A minibinder against an antitoxin SocA-like Panacea domain

The binder covers a patch of helices and loops on the antitoxin SocA-like Panacea domain-containing protein from Cyanophyceae, where aromatic side chains lie among acidic and basic ones. It is 90 residues long and meets this surface mainly with its third and fourth helices.

Target sequence: MPIQFQFHPKKAVEAAAVLLKLHKKPMKYLGLVKMLYRADRLALERMDYPITGDNYLSMDYGPVLSRVYDLIKGKPIDNALPIWSEFISSPQDYGVELLKDPGNGELCAEEEDILQEVYKQFGELEPFRVAEWTDDLPEWQDPHGSAIPIPVEEILKNLGKSHEEITEIQQEAIREAYLDKVLND

Starting binder: MSEEEKRRVAELGKILYAGAYAQIIIKGRAKGLSEEEIQRYLRVLDKVMGDPDYVERAAKYVMRGMPIDEIVEFVIESVKIADEKIRRAQ

Here is the predicted structure of the unmutated complex.
Amino acid sequence: MPIQFQFHPKKAVEAAAVLLKLHKKPMKYLGLVKMLYRADRLALERMDYPITGDNYLSMDYGPVLSRVYDLIKGKPIDNALPIWSEFISSPQDYGVELLKDPGNGELCAEEEDILQEVYKQFGELEPFRVAEWTDDLPEWQDPHGSAIPIPVEEILKNLGKSHEEITEIQQEAIREAYLDKVLND
Amino acid sequence: MSEEEKRRVAELGKILYAGAYAQIIIKGRAKGLSEEEIQRYLRVLDKVMGDPDYVERAAKYVMRGMPIDEIVEFVIESVKIADEKIRRAQ
Repeated sequence: MPIQFQFHPKKAVEAAAVLLKLHKKPMKYLGLVKMLYRADRLALERMDYPITGDNYLSMDYGPVLSRVYDLIKGKPIDNALPIWSEFISSPQDYGVELLKDPGNGELCAEEEDILQEVYKQFGELEPFRVAEWTDDLPEWQDPHGSAIPIPVEEILKNLGKSHEEITEIQQEAIREAYLDKVLND
Repeated sequence: MSEEEKRRVAELGKILYAGAYAQIIIKGRAKGLSEEEIQRYLRVLDKVMGDPDYVERAAKYVMRGMPIDEIVEFVIESVKIADEKIRRAQ
């Protein structure tokens, strides 16, 4: 069974806001999605659990967060776009900025630390250097102009997770999806 | 890299340079930057685009199908980052 996390729009907003606050100026959204991908990858490695719960795609310029990418572009994703657009601007010159502070109520301390660590490593690199880094990740496949899904299981295997660990992460994702459905219906 | 691919990278580099050059002037004037400030950014552009490894990186994404105007904006961002680093070092 494929591992499927639940996308939490407000948590994604708060994660993006950590990076945007540290940047203190409009950020090219290529950089934003790459840093969020790195942050989710680190969270999977350290916590067995992603920050955003997004789906991942191999695109021509590397891995992206599918739902975050669509939200940046102004595409509706369930009820997530109004939540996103309250706090994060539409693109201007391929950049976005924080419109107002969403707070940090959805992030734990470790998730904030991961986001700060990612910004320290990548936040001041030129955009093509950031993209080049993700091109070398083993889960990326050159889509030749399309988009190829990156299964969470492949990311976990590349991170060195055992079969038992991956199974346990899958069971937790299923439990979370059930709780999310019950609490939001 | 093939000779044909080297030629394409060089051609794309010229296109990206011309686009970034024009946009730095247009946007700089729209923001009220002095001609001296604009010329400073253009000198930094010359440094950034004078690095053949940088040009190859930028051209790679054009060849992968990323819109040229988006790549031009990322070149301008690279210029801003380089300018900031130069000013911090003084």

All structures and outcomes here are computed, not measured at the bench. Each mutant is compared with the parent, the best design so far, and every edit is on the binder.

We begin with Y61->R in helix 3. The binder's tyrosine lies against target Y61, F128 and A131, and hydrogen bonds to D135 and the E132 backbone. For this mutant, the predicted association is disfavored relative to the parent. Arginine forms a salt bridge with target D135 but loses target Y61, suggesting that the charge pair cannot replace the ring's packing.

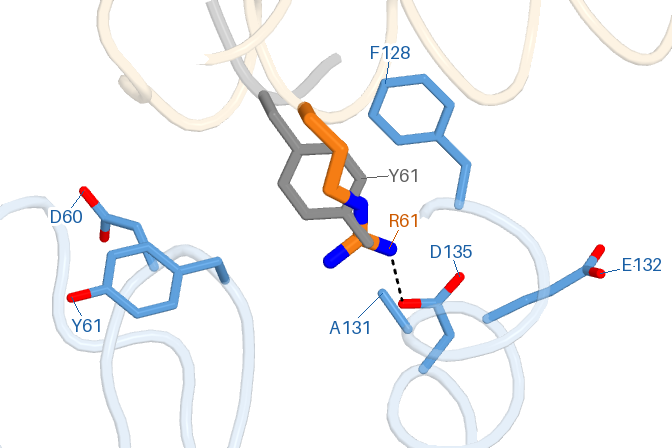
Y61->R, with the old side chain gray, the new one orange, and target D60, Y61, F128, A131, E132 and D135 blue. Dashes in these pictures mark polar contacts in a single prediction; some don't hold up in repeat predictions, and the text doesn't count them.

Y54->W enlarges a helix 3 ring that rests on target E126 and F128. According to the model, the edit decreases binding. Tryptophan keeps both contacts and hydrogen bonds to E126, but binder R57 comes away from target E132, so the larger ring may disturb its neighbors.

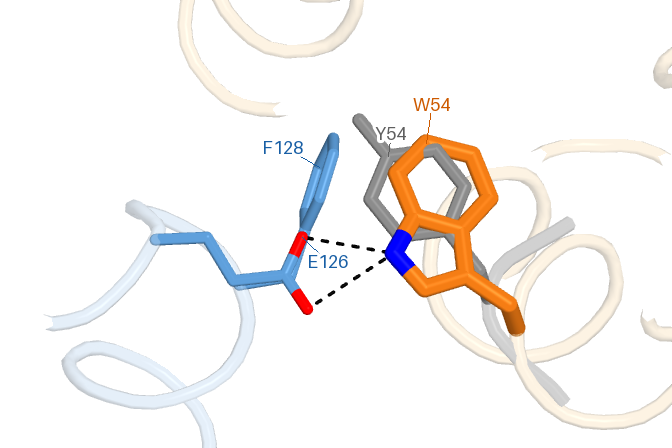
Y54->W beside target E126 and F128.

D69->N neutralizes a helix 4 aspartate that touches and hydrogen bonds to target Y94. Bearing this edit, the binder is expected to bind with about the same strength. Asparagine makes no lasting contact, so that hydrogen bond probably contributes little.

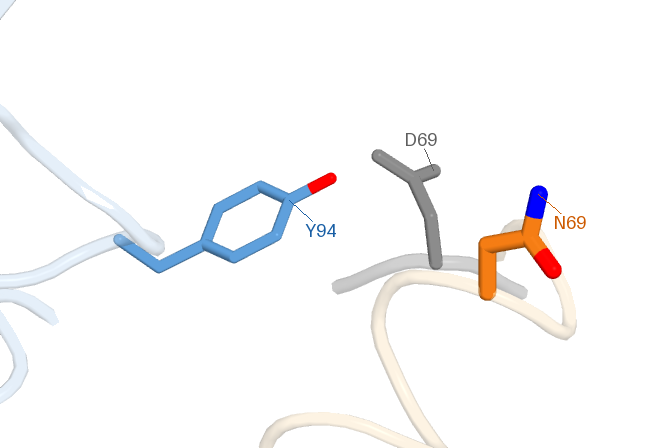
D69->N beside target Y94.

Y61->L puts an aliphatic side chain in place of the ring that meets target Y61, F128 and A131. Under this edit, the modelled interface becomes much weaker. Leucine retains F128 and A131 but loses target Y61 and the hydrogen bonds, while binder K60 parts from target D135. Hydrophobicity alone seems insufficient here.

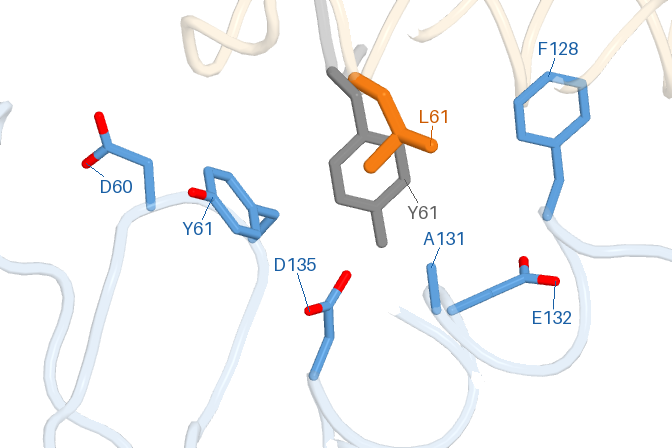
Y61->L among target D60, Y61, F128, A131, E132 and D135.

R57->K changes a helix 3 arginine that pairs with target E126 and lies along E132 and the like-charged R129. The computed outcome is a less stable complex. Lysine pairs with E132 instead and gives up the other contacts, which suggests that arginine's reach and shape matter as well as its charge.

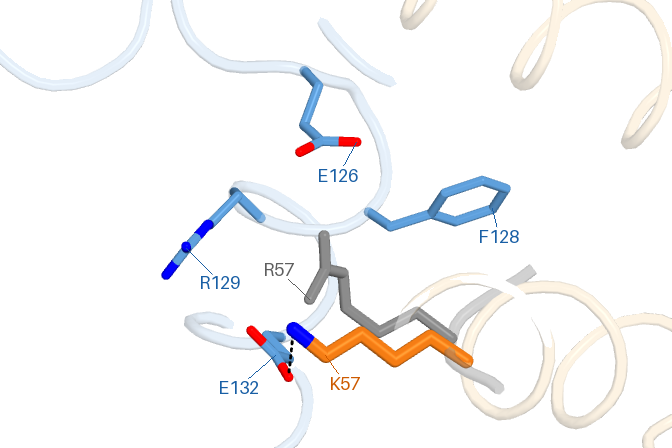
R57->K with target E126, F128, R129 and E132.

R57->D reverses the charge of that same partner of target E126. According to the prediction, this mutant binds far worse than the parent. The binder can no longer be placed reliably, so there are no contacts to read, but repulsion from target E126 and E132 is plausible.

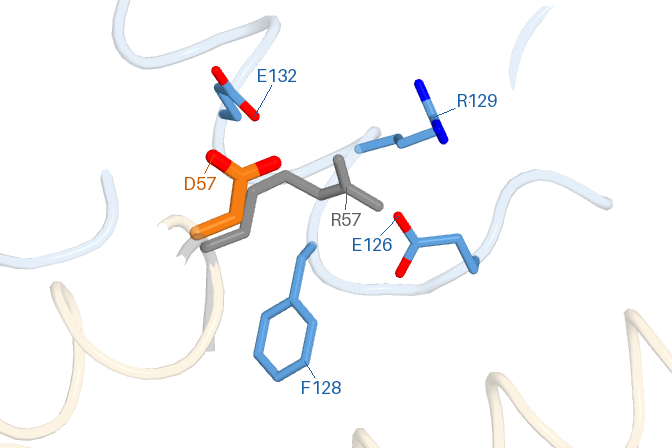
R57->D with target E126, F128, R129 and E132.

E73->A trims a helix 4 glutamate that pairs with target K28 and touches D93 and Y94. Predicted association is on par with the parent. Alanine keeps only Y94; losing the salt bridge may be offset by removing a negative charge beside target D93.

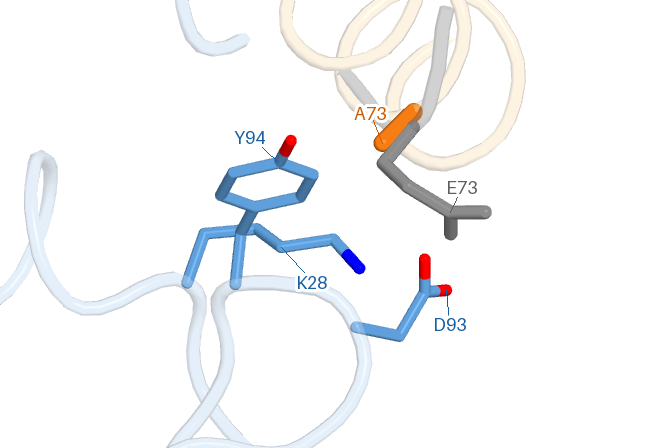
E73->A near target K28, D93 and Y94.

R57->M offers a long, neutral chain where arginine meets target E126, R129 and E132. In the model, this decreases binding. Methionine touches only target F128, and binder E77 and E84 lose contacts with target K28 and K25, respectively. As with lysine, the missing E126 salt bridge is a likely cost.

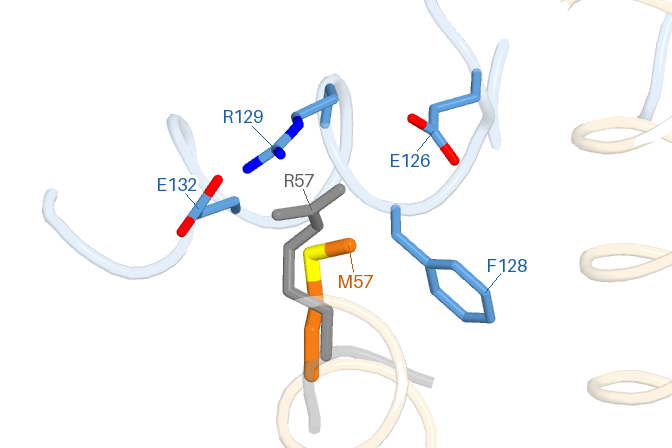
R57->M with target E126, F128, R129 and E132.

V75->W enlarges a helix 4 valine that only grazes target F128. With this edit, the binder is predicted to bind much less strongly. Tryptophan does pack against F128, and binder E77 gains a salt bridge to target K25, so the contacts do not explain the loss. The ring may be too bulky for this spot.

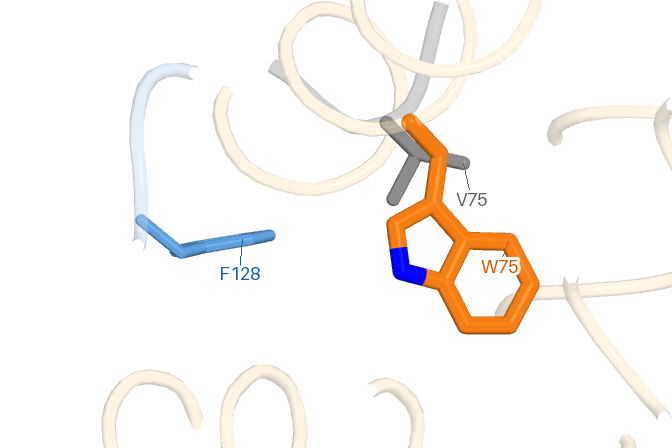
V75->W beside target F128.

R88->E reverses a charge near the end of helix 4 that pairs with target E124. The modelled interface becomes neither clearly stronger nor weaker. Glutamate holds no persistent contact, so this peripheral salt bridge appears dispensable.

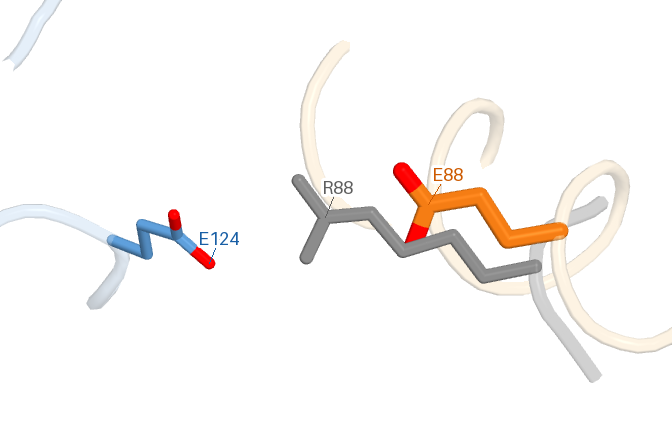
R88->E near target E124.

M49->F alters a helix 2 residue with no sustained target contact. The computed outcome is a more stable complex, and this mutant becomes the parent. Phenylalanine makes no lasting contact either. Binder R57 now touches target F128, but it also does so in mutants that bring no gain. An indirect effect through the binder's own packing is possible.

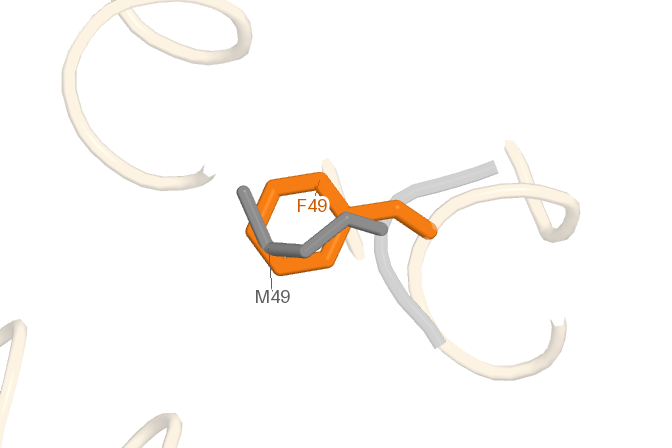
M49->F, with no target residue near enough to draw.

E77->D shortens a helix 4 side chain lying against target K28 and P127. By prediction, it binds about as well as the new parent. Aspartate preserves both contacts, so the extra methylene seems unnecessary.

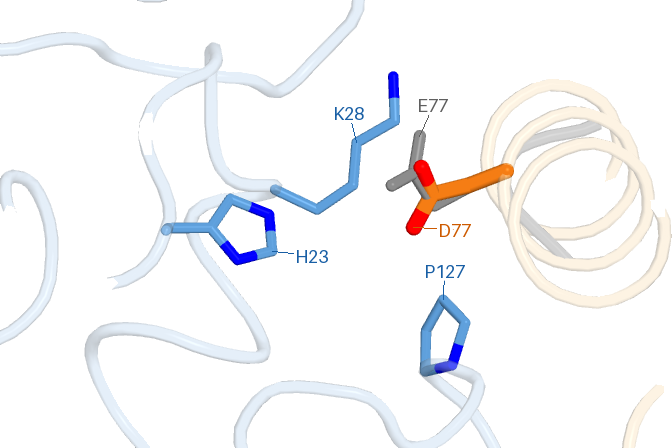
E77->D near target H23, K28 and P127.

E84->Q removes the charge from a helix 4 partner of target K25. The expected association is on par with the parent. Glutamine only brushes K25, but binder E77 takes up a salt bridge with that lysine, perhaps compensating.

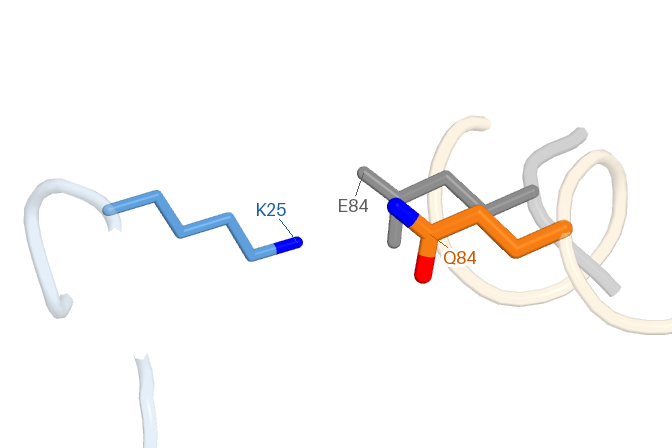
E84->Q beside target K25.

R64->D replaces a helix 3 arginine that pairs with target D135, hydrogen bonds to the D60 backbone, and touches D60 and W140. According to the model, binding decreases sharply. No dependable bound arrangement emerges; a short acid facing target D60 and D135 probably turns attraction into repulsion.

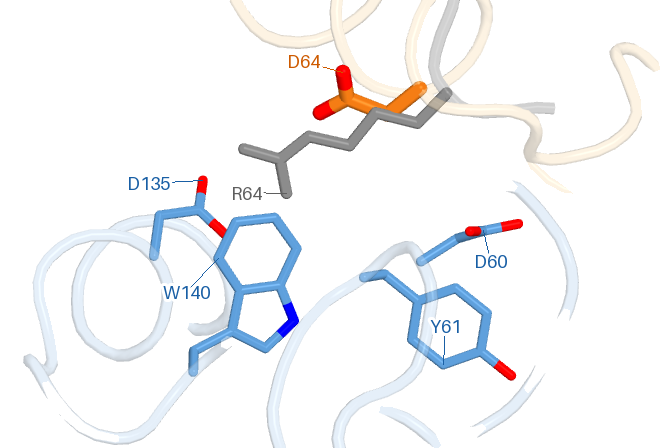
R64->D laid onto the parent's pose, with target D60, Y61, D135 and W140.

Y54->L removes the ring that rests on target E126 and F128. Bearing leucine, the binder is predicted to bind much less strongly. The new side chain loses F128 and scarcely reaches E126. Taken with the tryptophan result, this suggests a site suited to a ring of tyrosine's size.

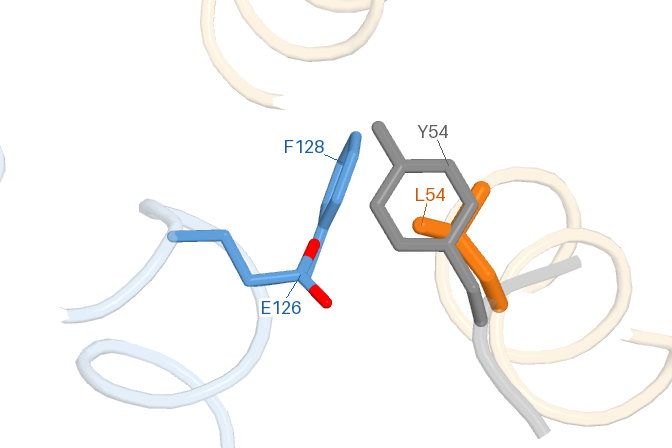
Y54->L beside target E126 and F128.

R57->D returns on the F49 parent, where the arginine contacts target F128 as well as E126, R129 and E132. The computed interface becomes far weaker. Again the binder's placement is uncertain, consistent with an acid being unwelcome between the target's glutamates.

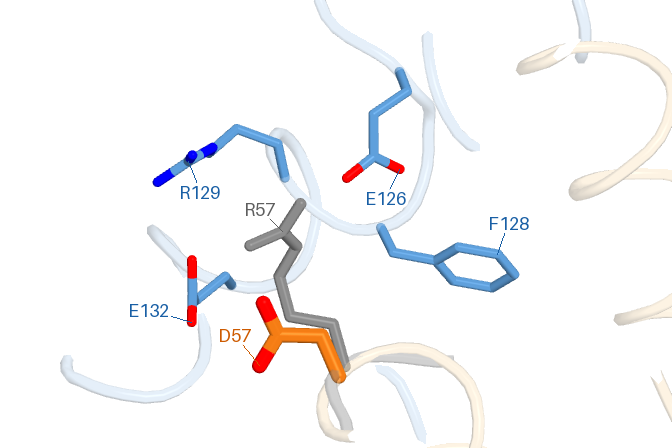
R57->D laid onto the parent's pose, with target E126, F128, R129 and E132.

I71->A shrinks a helix 4 residue that presses on target F128. The predicted outcome is a more stable complex, and A71 joins F49 in the parent. Alanine still touches F128, and binder S78 gains a hydrogen bond to target E126. That bond also appears in mutants that fare worse, so a better fit around F128 seems the likelier reason.

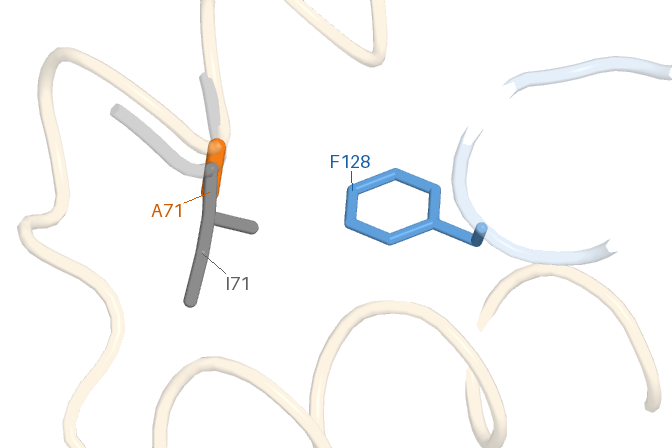
I71->A beside target F128.

Y61->F removes the hydroxyl from a tyrosine that, in this parent, packs with target Y61, F128 and A131 and hydrogen bonds to D135 and the backbone of A131 and E132. According to the prediction, the mutant binds better than the parent, and the edit is kept. Phenylalanine retains the packing and extends it to target E132, though the hydrogen bonds go, as do binder K60's salt bridges to target E132 and D135. The ring seems to be what counts; the hydroxyl's bonds may not repay the cost of taking it out of water.

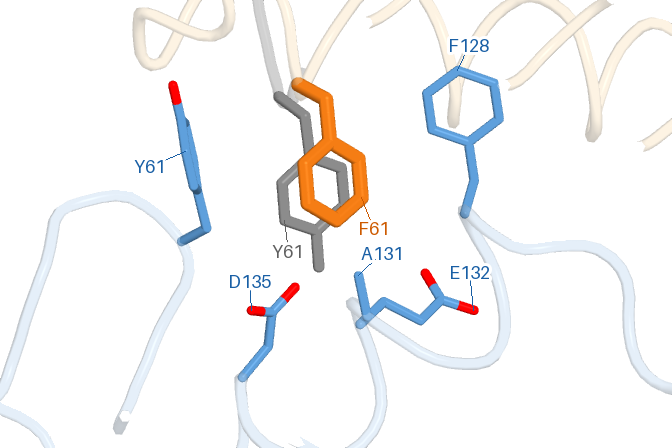
Y61->F among target Y61, F128, A131, E132 and D135.

The best design carries M49->F/Y61->F/I71->A. Its interface is modelled with confidence, and it is predicted to bind far better than the starting binder.

Final sequence: MSEEEKRRVAELGKILYAGAYAQIIIKGRAKGLSEEEIQRYLRVLDKVFGDPDYVERAAKFVMRGMPIDEAVEFVIESVKIADEKIRRAQ

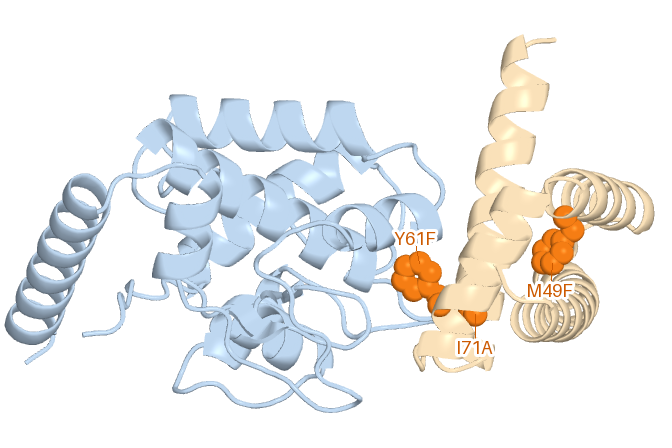
The final complex, with the target pale blue, the binder pale orange, and side chains that differ from the start as orange spheres.

The predictions favor a binder that fits closely around target F128, using Y54, A58, F61, A71, F74 and V75. Binder position 61 does best with an aromatic ring that also reaches target Y61, with phenylalanine preferred, and position 54 with tyrosine over tryptophan or leucine. Smaller side chains are favored at 71 and 75, and phenylalanine at 49 helps without a direct contact.

Beside this core, the predictions favor binder arginines at 57 and 64, facing target E126 and D135. The binder's outer charges at 69, 73, 84 and 88 each tolerate the change tried, as does shortening E77. The things to avoid are an acid at 57 or 64, loss of the ring at 54 or 61, and tryptophan's bulk next to target F128.